Student: The target is an HTH merR-type domain-containing protein from Planctomycetota: MSEKSKLAPIGAAAKKAGVSRQSLQYYLMVGLLEPTEITPTGRRLFDQKCIERIKIIKKLNKSGYPLRAIRELFMEGRGELKGDNL

The starting binder is a nanobody, numbered sequentially along its chain: DVQLVESGGGLVQPGGSLRLSCAASGFTPVQPLEGWFRQAPGKEREFIGAIIWRTGRVYYAVSEKGRFTISRDNSKNTLYLQMNSLRPEDTAVYYCAAPRISLDDDGLLIFYEYWGQGTLVTVSS

This is the structural model for those sequences.
Amino acid sequence: MSEKSKLAPIGAAAKKAGVSRQSLQYYLMVGLLEPTEITPTGRRLFDQKCIERIKIIKKLNKSGYPLRAIRELFMEGRGELKGDNL
Amino acid sequence: DVQLVESGGGLVQPGGSLRLSCAASGFTPVQPLEGWFRQAPGKEREFIGAIIWRTGRVYYAVSEKGRFTISRDNSKNTLYLQMNSLRPEDTAVYYCAAPRISLDDDGLLIFYEYWGQGTLVTVSS
């Protein structure tokens, strides 16, 4: 299936991830994730990878980790460098 | 692969100090974040603080008032919690945790959270 056929706008993405729209908006504002795509009219769209990331952010924040600390985990997953293989 | 084992718990008088250890073993992937938690009887698990492995930066719970210090000895792959000025309300099982996130070849997130078994700290009044 095409990745574009599974893109969800912010309200649907929040619902699928089990968070409020306001929480997802806040995650975006503080830089915990970026939308997969922004349409020419400015709509933010999210794929399945984004939705899974939102779920993980929710789980960790519910455990008590502050959002700034949670960002560190995703920087490791994004910053795959050849010297980071262990 | 990674196993976490807490130690150092025990009985301590109010006002005393105690140092907890969390030793990691097995394959040791880069873990950017390690945390300390506690759970008192009948209460929900409470975040104490977390340390960023690479930088040594520490994030403490907002409620923490400077009695606890988190540190790490990278040569021993061991996380520490130094607790000072202990009070009866600090009585709890203390846990360390190490969440890990990676991507598989298909770009799907792989999330694991490693927890120790806990070590009991009792502060008698």

Tutor: All the structures and effects discussed here are a model's predictions, plausible but unconfirmed by experiment.

Student: What does G35D do in the binder's CDR1?

Tutor: It is predicted to weaken binding. G35 only grazes target Y65, whereas the aspartate rests against that tyrosine and hydrogen-bonds to it. The likely catch is that partly burying a charge costs more than the new bond repays. The starting design remains the template, the best so far and the basis for the next change.

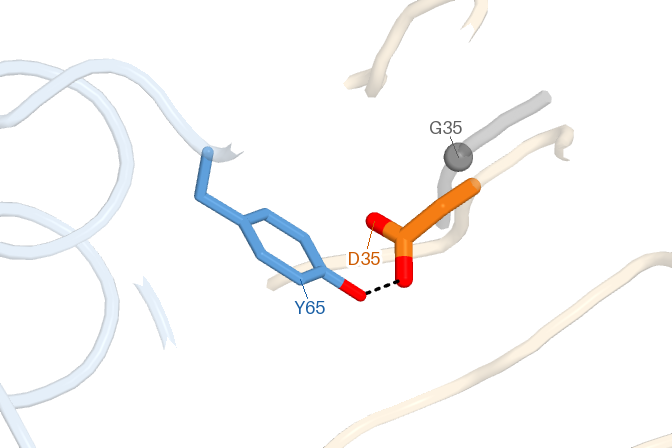
G35D beside target Y65, with the old side chain in gray, the new one in orange and the target's residues in blue. Dashes in these pictures mark polar contacts in a single prediction; the discussion ignores those that don't recur across predictions.

Student: What about larger rings in CDR1 and CDR3, with P32Y+P99W?

Tutor: Predicted binding weakens. Binder P32 lies against target L73 and E76, but Y32 only brushes L73. At binder position 99, tryptophan keeps proline's contacts with target L60 and Y65 and loses L73. The binder shifts and picks up contacts elsewhere, including a hydrogen bond from its T55 to target E72. The rings may be too bulky for the original fit, though either could be responsible.

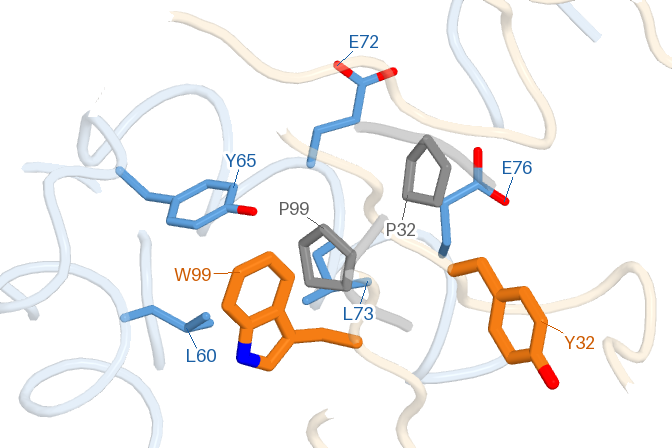
P32Y+P99W with target L60, Y65, E72, L73 and E76.

Student: And Y59K, in CDR2?

Tutor: This change is predicted to weaken binding sharply. The binder's tyrosine sits against target R68 and A69, and with lysine there the binder can no longer be placed reliably. Losing a broad ring while bringing a positive charge near R68 is a plausible cause.

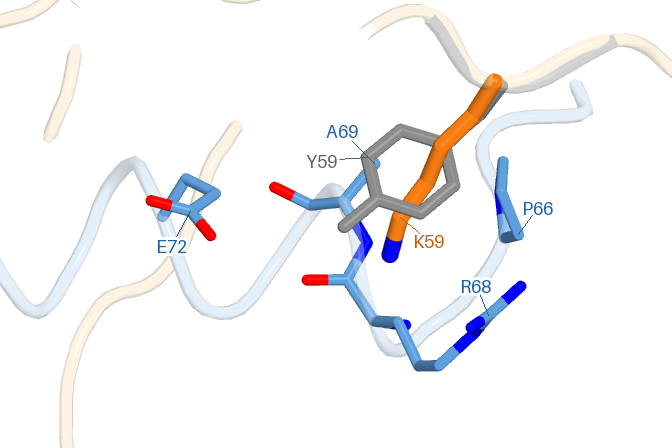
Y59K laid onto the template's pose, near target P66, R68, A69 and E72.

Student: How does Y59W+E113F fare?

Tutor: The pair is expected to weaken binding. Binder W59 keeps target R68 and A69 and adds P66 and E72. In CDR3, E113 only skims target L60 and Y65, while F113 settles against both and against S63. The broader contact does not explain the result, and the two changes cannot be judged separately.

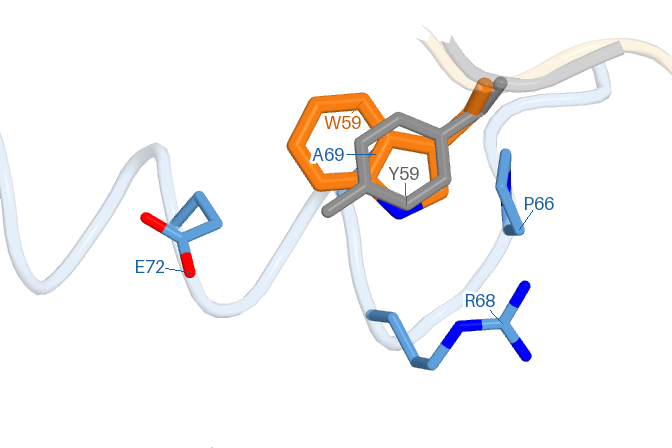
Y59W with target P66, R68, A69 and E72.

Student: What happens with R54E+I101S?

Tutor: Modelled binding is much weaker, and no dependable arrangement of the complex emerges. In the template, R54 in CDR2 forms a salt bridge with target E76, and I101 in CDR3 nestles against target I56, L73 and F74. Glutamate would face a like charge, and a small polar serine would cover that hydrophobic patch poorly. Either or both could matter.

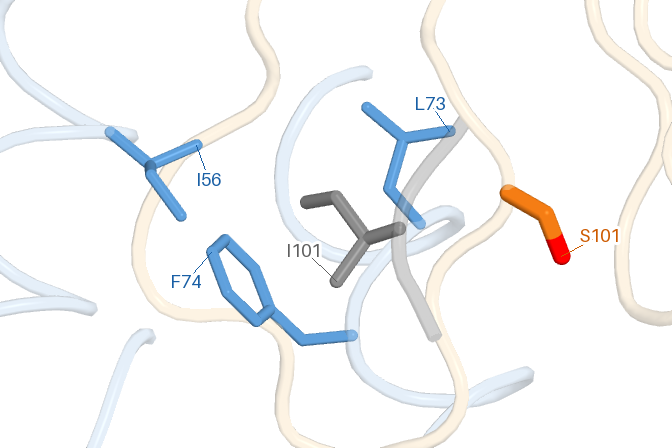
I101S laid onto the template's pose, beside target I56, L73 and F74.

Student: What does L33P+G35S do to the design?

Tutor: It is predicted to weaken binding severely, leaving the binder's position uncertain. Binder L33 normally contacts target Y65, A69 and L73, with G35 just reaching Y65. Proline lacks leucine's reach and restricts the backbone, so it may distort CDR1, while serine may crowd the space left by glycine.

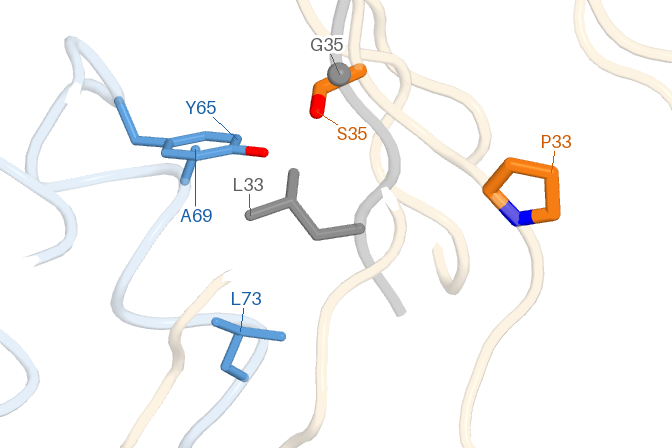
L33P+G35S laid onto the template's pose, with target Y65, A69 and L73.

Student: What if the only change is R54A?

Tutor: Predicted binding stays about the same. The salt bridge to target E76 disappears, and alanine finds no lasting contact, so that bridge seems dispensable here, perhaps because water competes for both charges. Losing it is therefore unlikely to be the whole explanation for R54E+I101S. The template is unchanged.

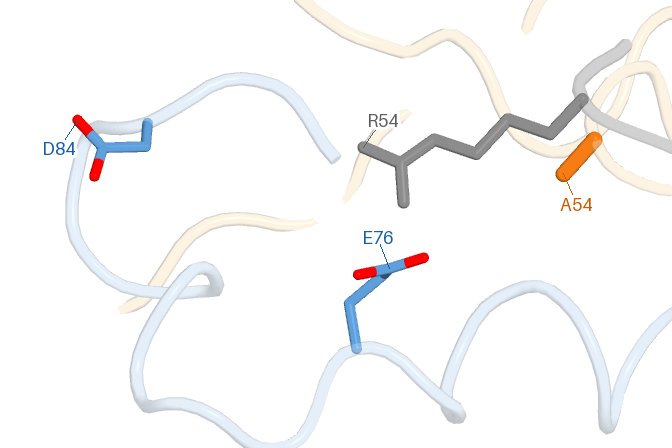
R54A near target E76 and D84.

Student: And R54N+L103Y?

Tutor: There is little predicted effect on binding, so neither change is kept. Asparagine also gives up the bridge to target E76, and position 103 in CDR3 makes no consistent contact as leucine or tyrosine. Binder I52 gains a contact with target A69, without evident net benefit.

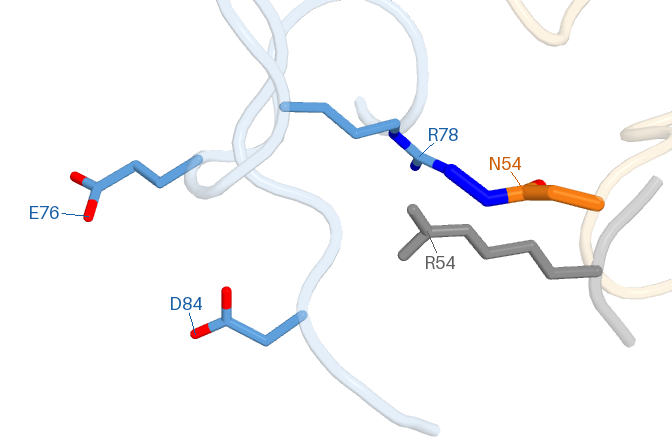
R54N near target E76, R78 and D84.

Student: How does a small side chain do at position 59, with Y59S?

Tutor: Serine is predicted to weaken binding. It scarcely reaches target A69, where tyrosine covers both R68 and A69. Elsewhere, binder R54 loses its bridge to target E76, and binder E113 gains a hydrogen bond to target S63. The penalty is milder than with lysine, suggesting that removing the ring hurts and adding positive charge hurts further.

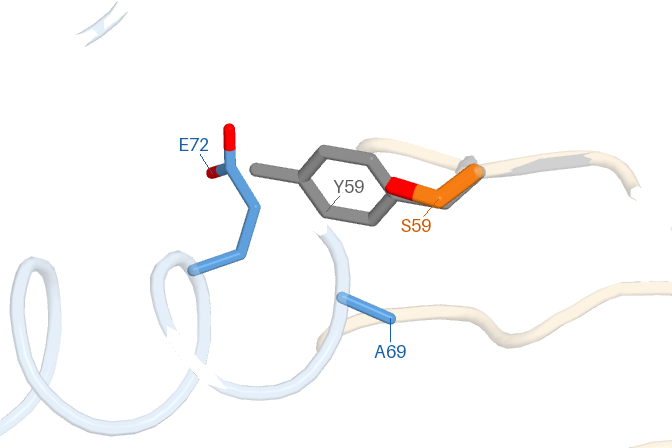
Y59S with target A69 and E72, the old binder laid onto the new pose.

Student: What comes of P99V+F111L, both in CDR3?

Tutor: Together they are predicted to strengthen binding, and this design becomes the template. Binder V99 retains target L60 and Y65, though not L73. Binder L111 keeps phenylalanine's contacts with target I56 and L60 and adds K59.

Other binder residues adjust too. E113 forms a salt bridge with target K59, and the backbone of Y60 hydrogen-bonds to target R68. Framework F37 trades target S63 for G64, and binder A50 leaves target Y65. The branched aliphatic side chains may let the whole face seat better, but neither change can take the credit alone.

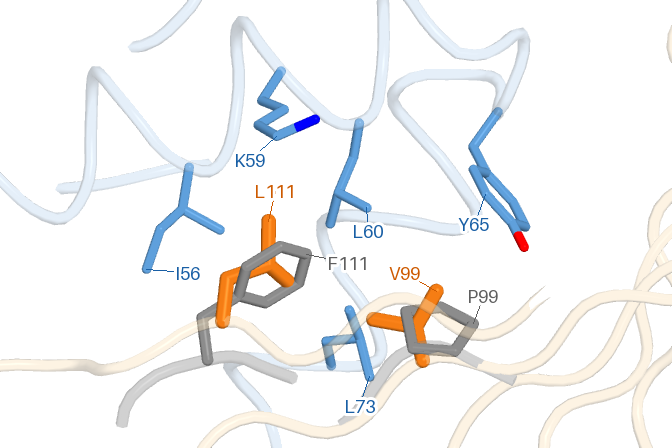
P99V+F111L with target I56, K59, L60, Y65 and L73.

Student: On that template, what does P32F+L109V do?

Tutor: It leaves expected binding much as it is, and the template stays. Binder P32 now contacts target L86, whereas F32 merely grazes L73. In CDR3, L109 meets target R53 and I56, and valine meets I56 and F74 instead. Gains elsewhere, such as binder T55 hydrogen-bonding to target E72, may offset losses, including the backbone bond from binder Y60 to target R68.

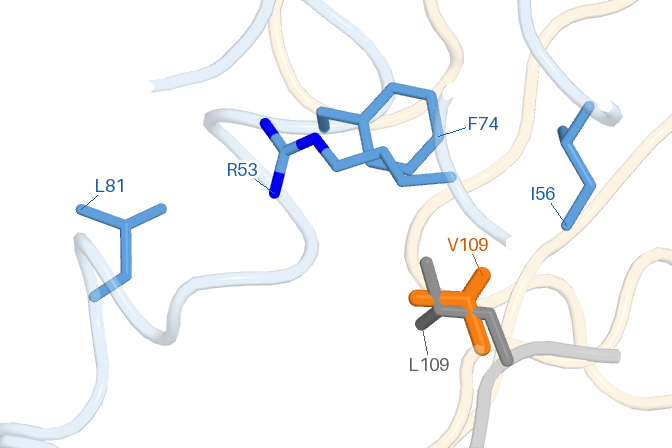
L109V with target R53, I56, F74 and L81.

Student: What about L33M+L103Y?

Tutor: Binding is predicted to hold roughly steady, so the pair is not carried forward. Methionine preserves binder L33's contacts with target Y65 and L73 and adds A69, while Y103 leans more fully on target L81 than leucine does. A flexible hydrophobic residue seems acceptable at position 33, but the extra contacts bring no clear advantage.

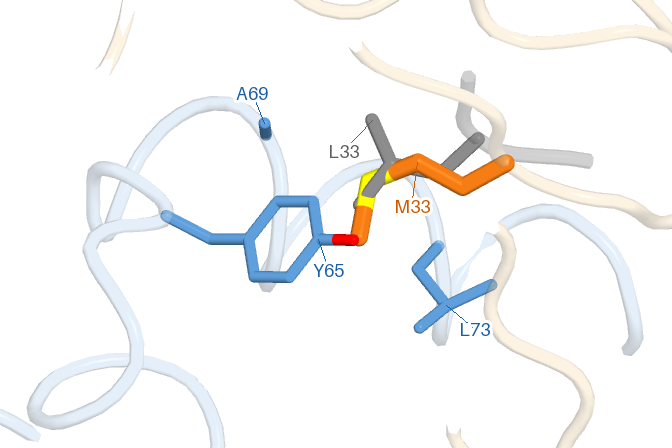
L33M with target Y65, A69 and L73.

Student: The next step reverses a charge in CDR2. How does R57E turn out?

Tutor: The reversal weakens predicted binding. Binder R57 forms a salt bridge with target E72, whereas glutamate has no stable partner and is probably repelled. Hydrogen bonds from binder Y59 to target E72 and from the binder's Y60 backbone to target R68 also vanish, so the disturbance appears to spread to its neighbors.

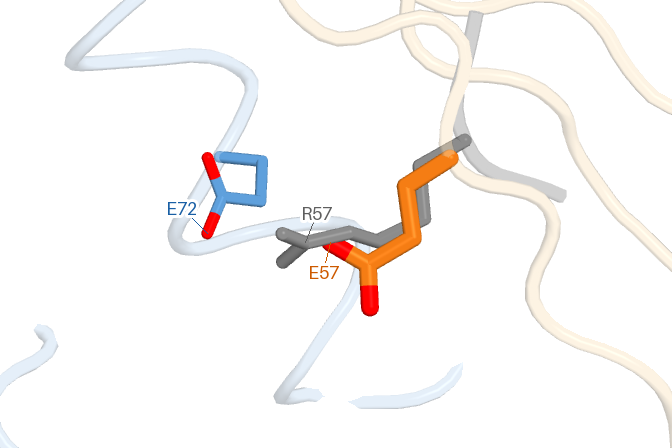
R57E beside target E72.

Student: And a glutamate in CDR3, with L109E?

Tutor: This one is predicted to strengthen binding, and it joins P99V+F111L in the template. Leucine lies against target R53 and I56. Glutamate lies against R53 and F74 and also forms a salt bridge with R53. Meanwhile, binder I101 gains target I56, and binder L108 gains target Q48. Glutamate probably suits this edge of the hydrophobic patch because its carbon stem can pack while its tip pairs with arginine, a pairing neither leucine nor valine offers.

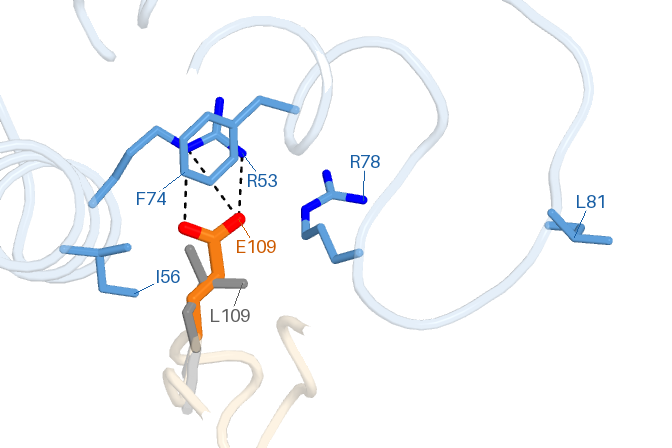
L109E with target R53, I56, F74, R78 and L81.

Student: What is the effect of G107P in the same loop?

Tutor: Weaker binding is predicted. Glycine and proline both make only glancing contact with target K49, but the neighboring binder L108 loses target Q48. Proline may restrict a bend in the loop that helps position that leucine.

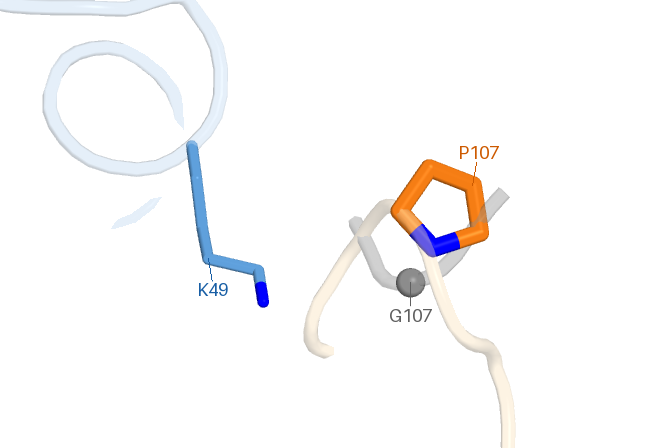
G107P near target K49.

Student: How about R57Y+Y59R?

Tutor: The swap is predicted to weaken binding greatly, with no trustworthy placement of the binder. In the template, binder R57 forms a salt bridge with target E72, while Y59 hydrogen-bonds to E72 and lies against target R68, A69 and E72. Arginine at 59 would put positive charge near R68, echoing Y59K, although losing the bridge from position 57 may contribute too.

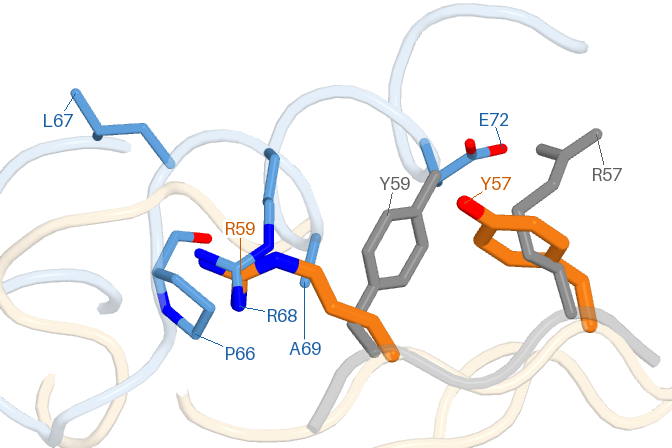
R57Y+Y59R laid onto the template's pose, with target P66, L67, R68, A69 and E72.

Student: What does W53I+L111K give?

Tutor: Modelled binding weakens. Binder position 53, in CDR2, has no persistent target contact before or after. K111 touches the same target residues as leucine, I56, K59 and L60, but brings a positive charge next to hydrophobic side chains and another lysine. That mismatch is a likely cause, though W53I could affect the shape of its own loop.

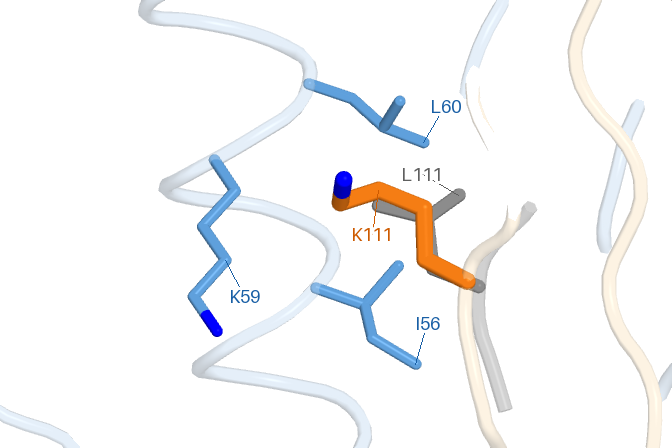
L111K with target I56, K59 and L60.

Student: And L33P+D106G?

Tutor: This step is expected to weaken binding substantially. Proline loses binder L33's hold on target Y65 and L73, while position 106 in CDR3 only skims target K49 either way. The binder shifts, its W53 and R54 backbones hydrogen-bond to target E76, and its E113 leaves target L60. Both steps containing L33P fare very poorly, which points to the proline, although it never appears alone.

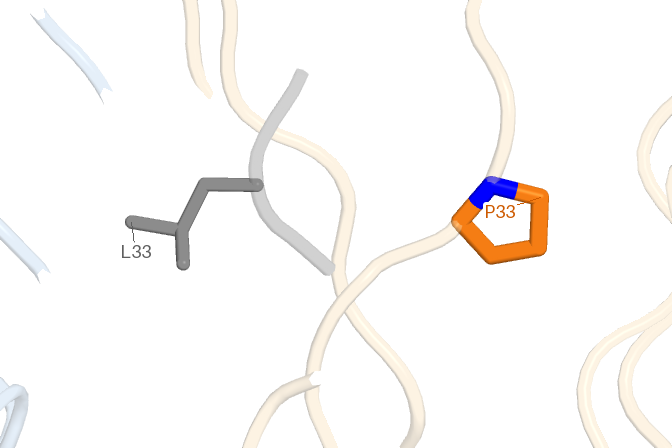
L33P, with the old binder laid onto the new pose and no target residue close enough to be drawn.

Student: Which design comes out best overall?

Tutor: The one carrying P99V+L109E+F111L, which is predicted to bind far more strongly than the starting design and has a confidently modelled interface.

Its sequence is: DVQLVESGGGLVQPGGSLRLSCAASGFTPVQPLEGWFRQAPGKEREFIGAIIWRTGRVYYAVSEKGRFTISRDNSKNTLYLQMNSLRPEDTAVYYCAAVRISLDDDGLEILYEYWGQGTLVTVSS

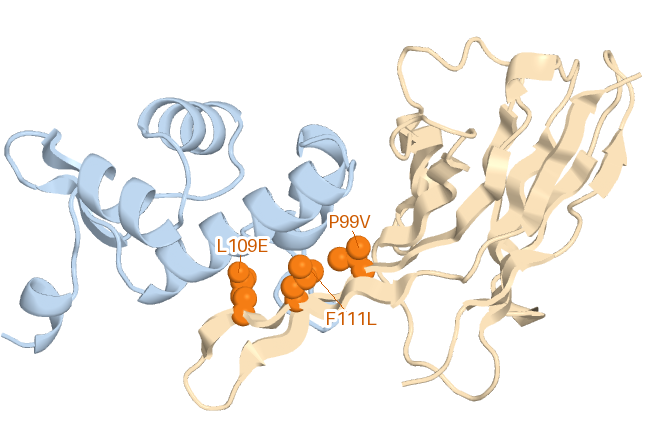
The whole final complex, with the target in pale blue, the binder in pale orange and the side chains that differ from the start as orange spheres.

Student: So what does this target want from a binder?

Tutor: The predictions favor medium-sized hydrophobic side chains over the target's I56, L60, Y65 and L73. Binder L33, V99, I101 and L111 supply them, and methionine appears tolerable at 33. The framework's F37 and F47 cover the target loop around G64 and Y65, though no step tests them.

Around that center, the predictions favor matched charges: binder E109 with target R53, binder E113 with target K59, and binder R57 with target E72. At binder position 59, tyrosine does best of the residues tried, laying its ring against target R68 and A69 and hydrogen-bonding to E72. Binder R54's bridge seems less important, at least in the starting design, and position 103 appears permissive.

In the binder, the predictions argue against positive charge at 59, negative charge at 35 or 57, and proline at 107. Paired changes also cast suspicion on proline at 33, a bulky ring at 99, serine at 101 and lysine at 111. Extra contact alone does not reliably strengthen predicted binding. The favored side chains fit the hydrophobic center without crowding it and meet opposite charges at its rim.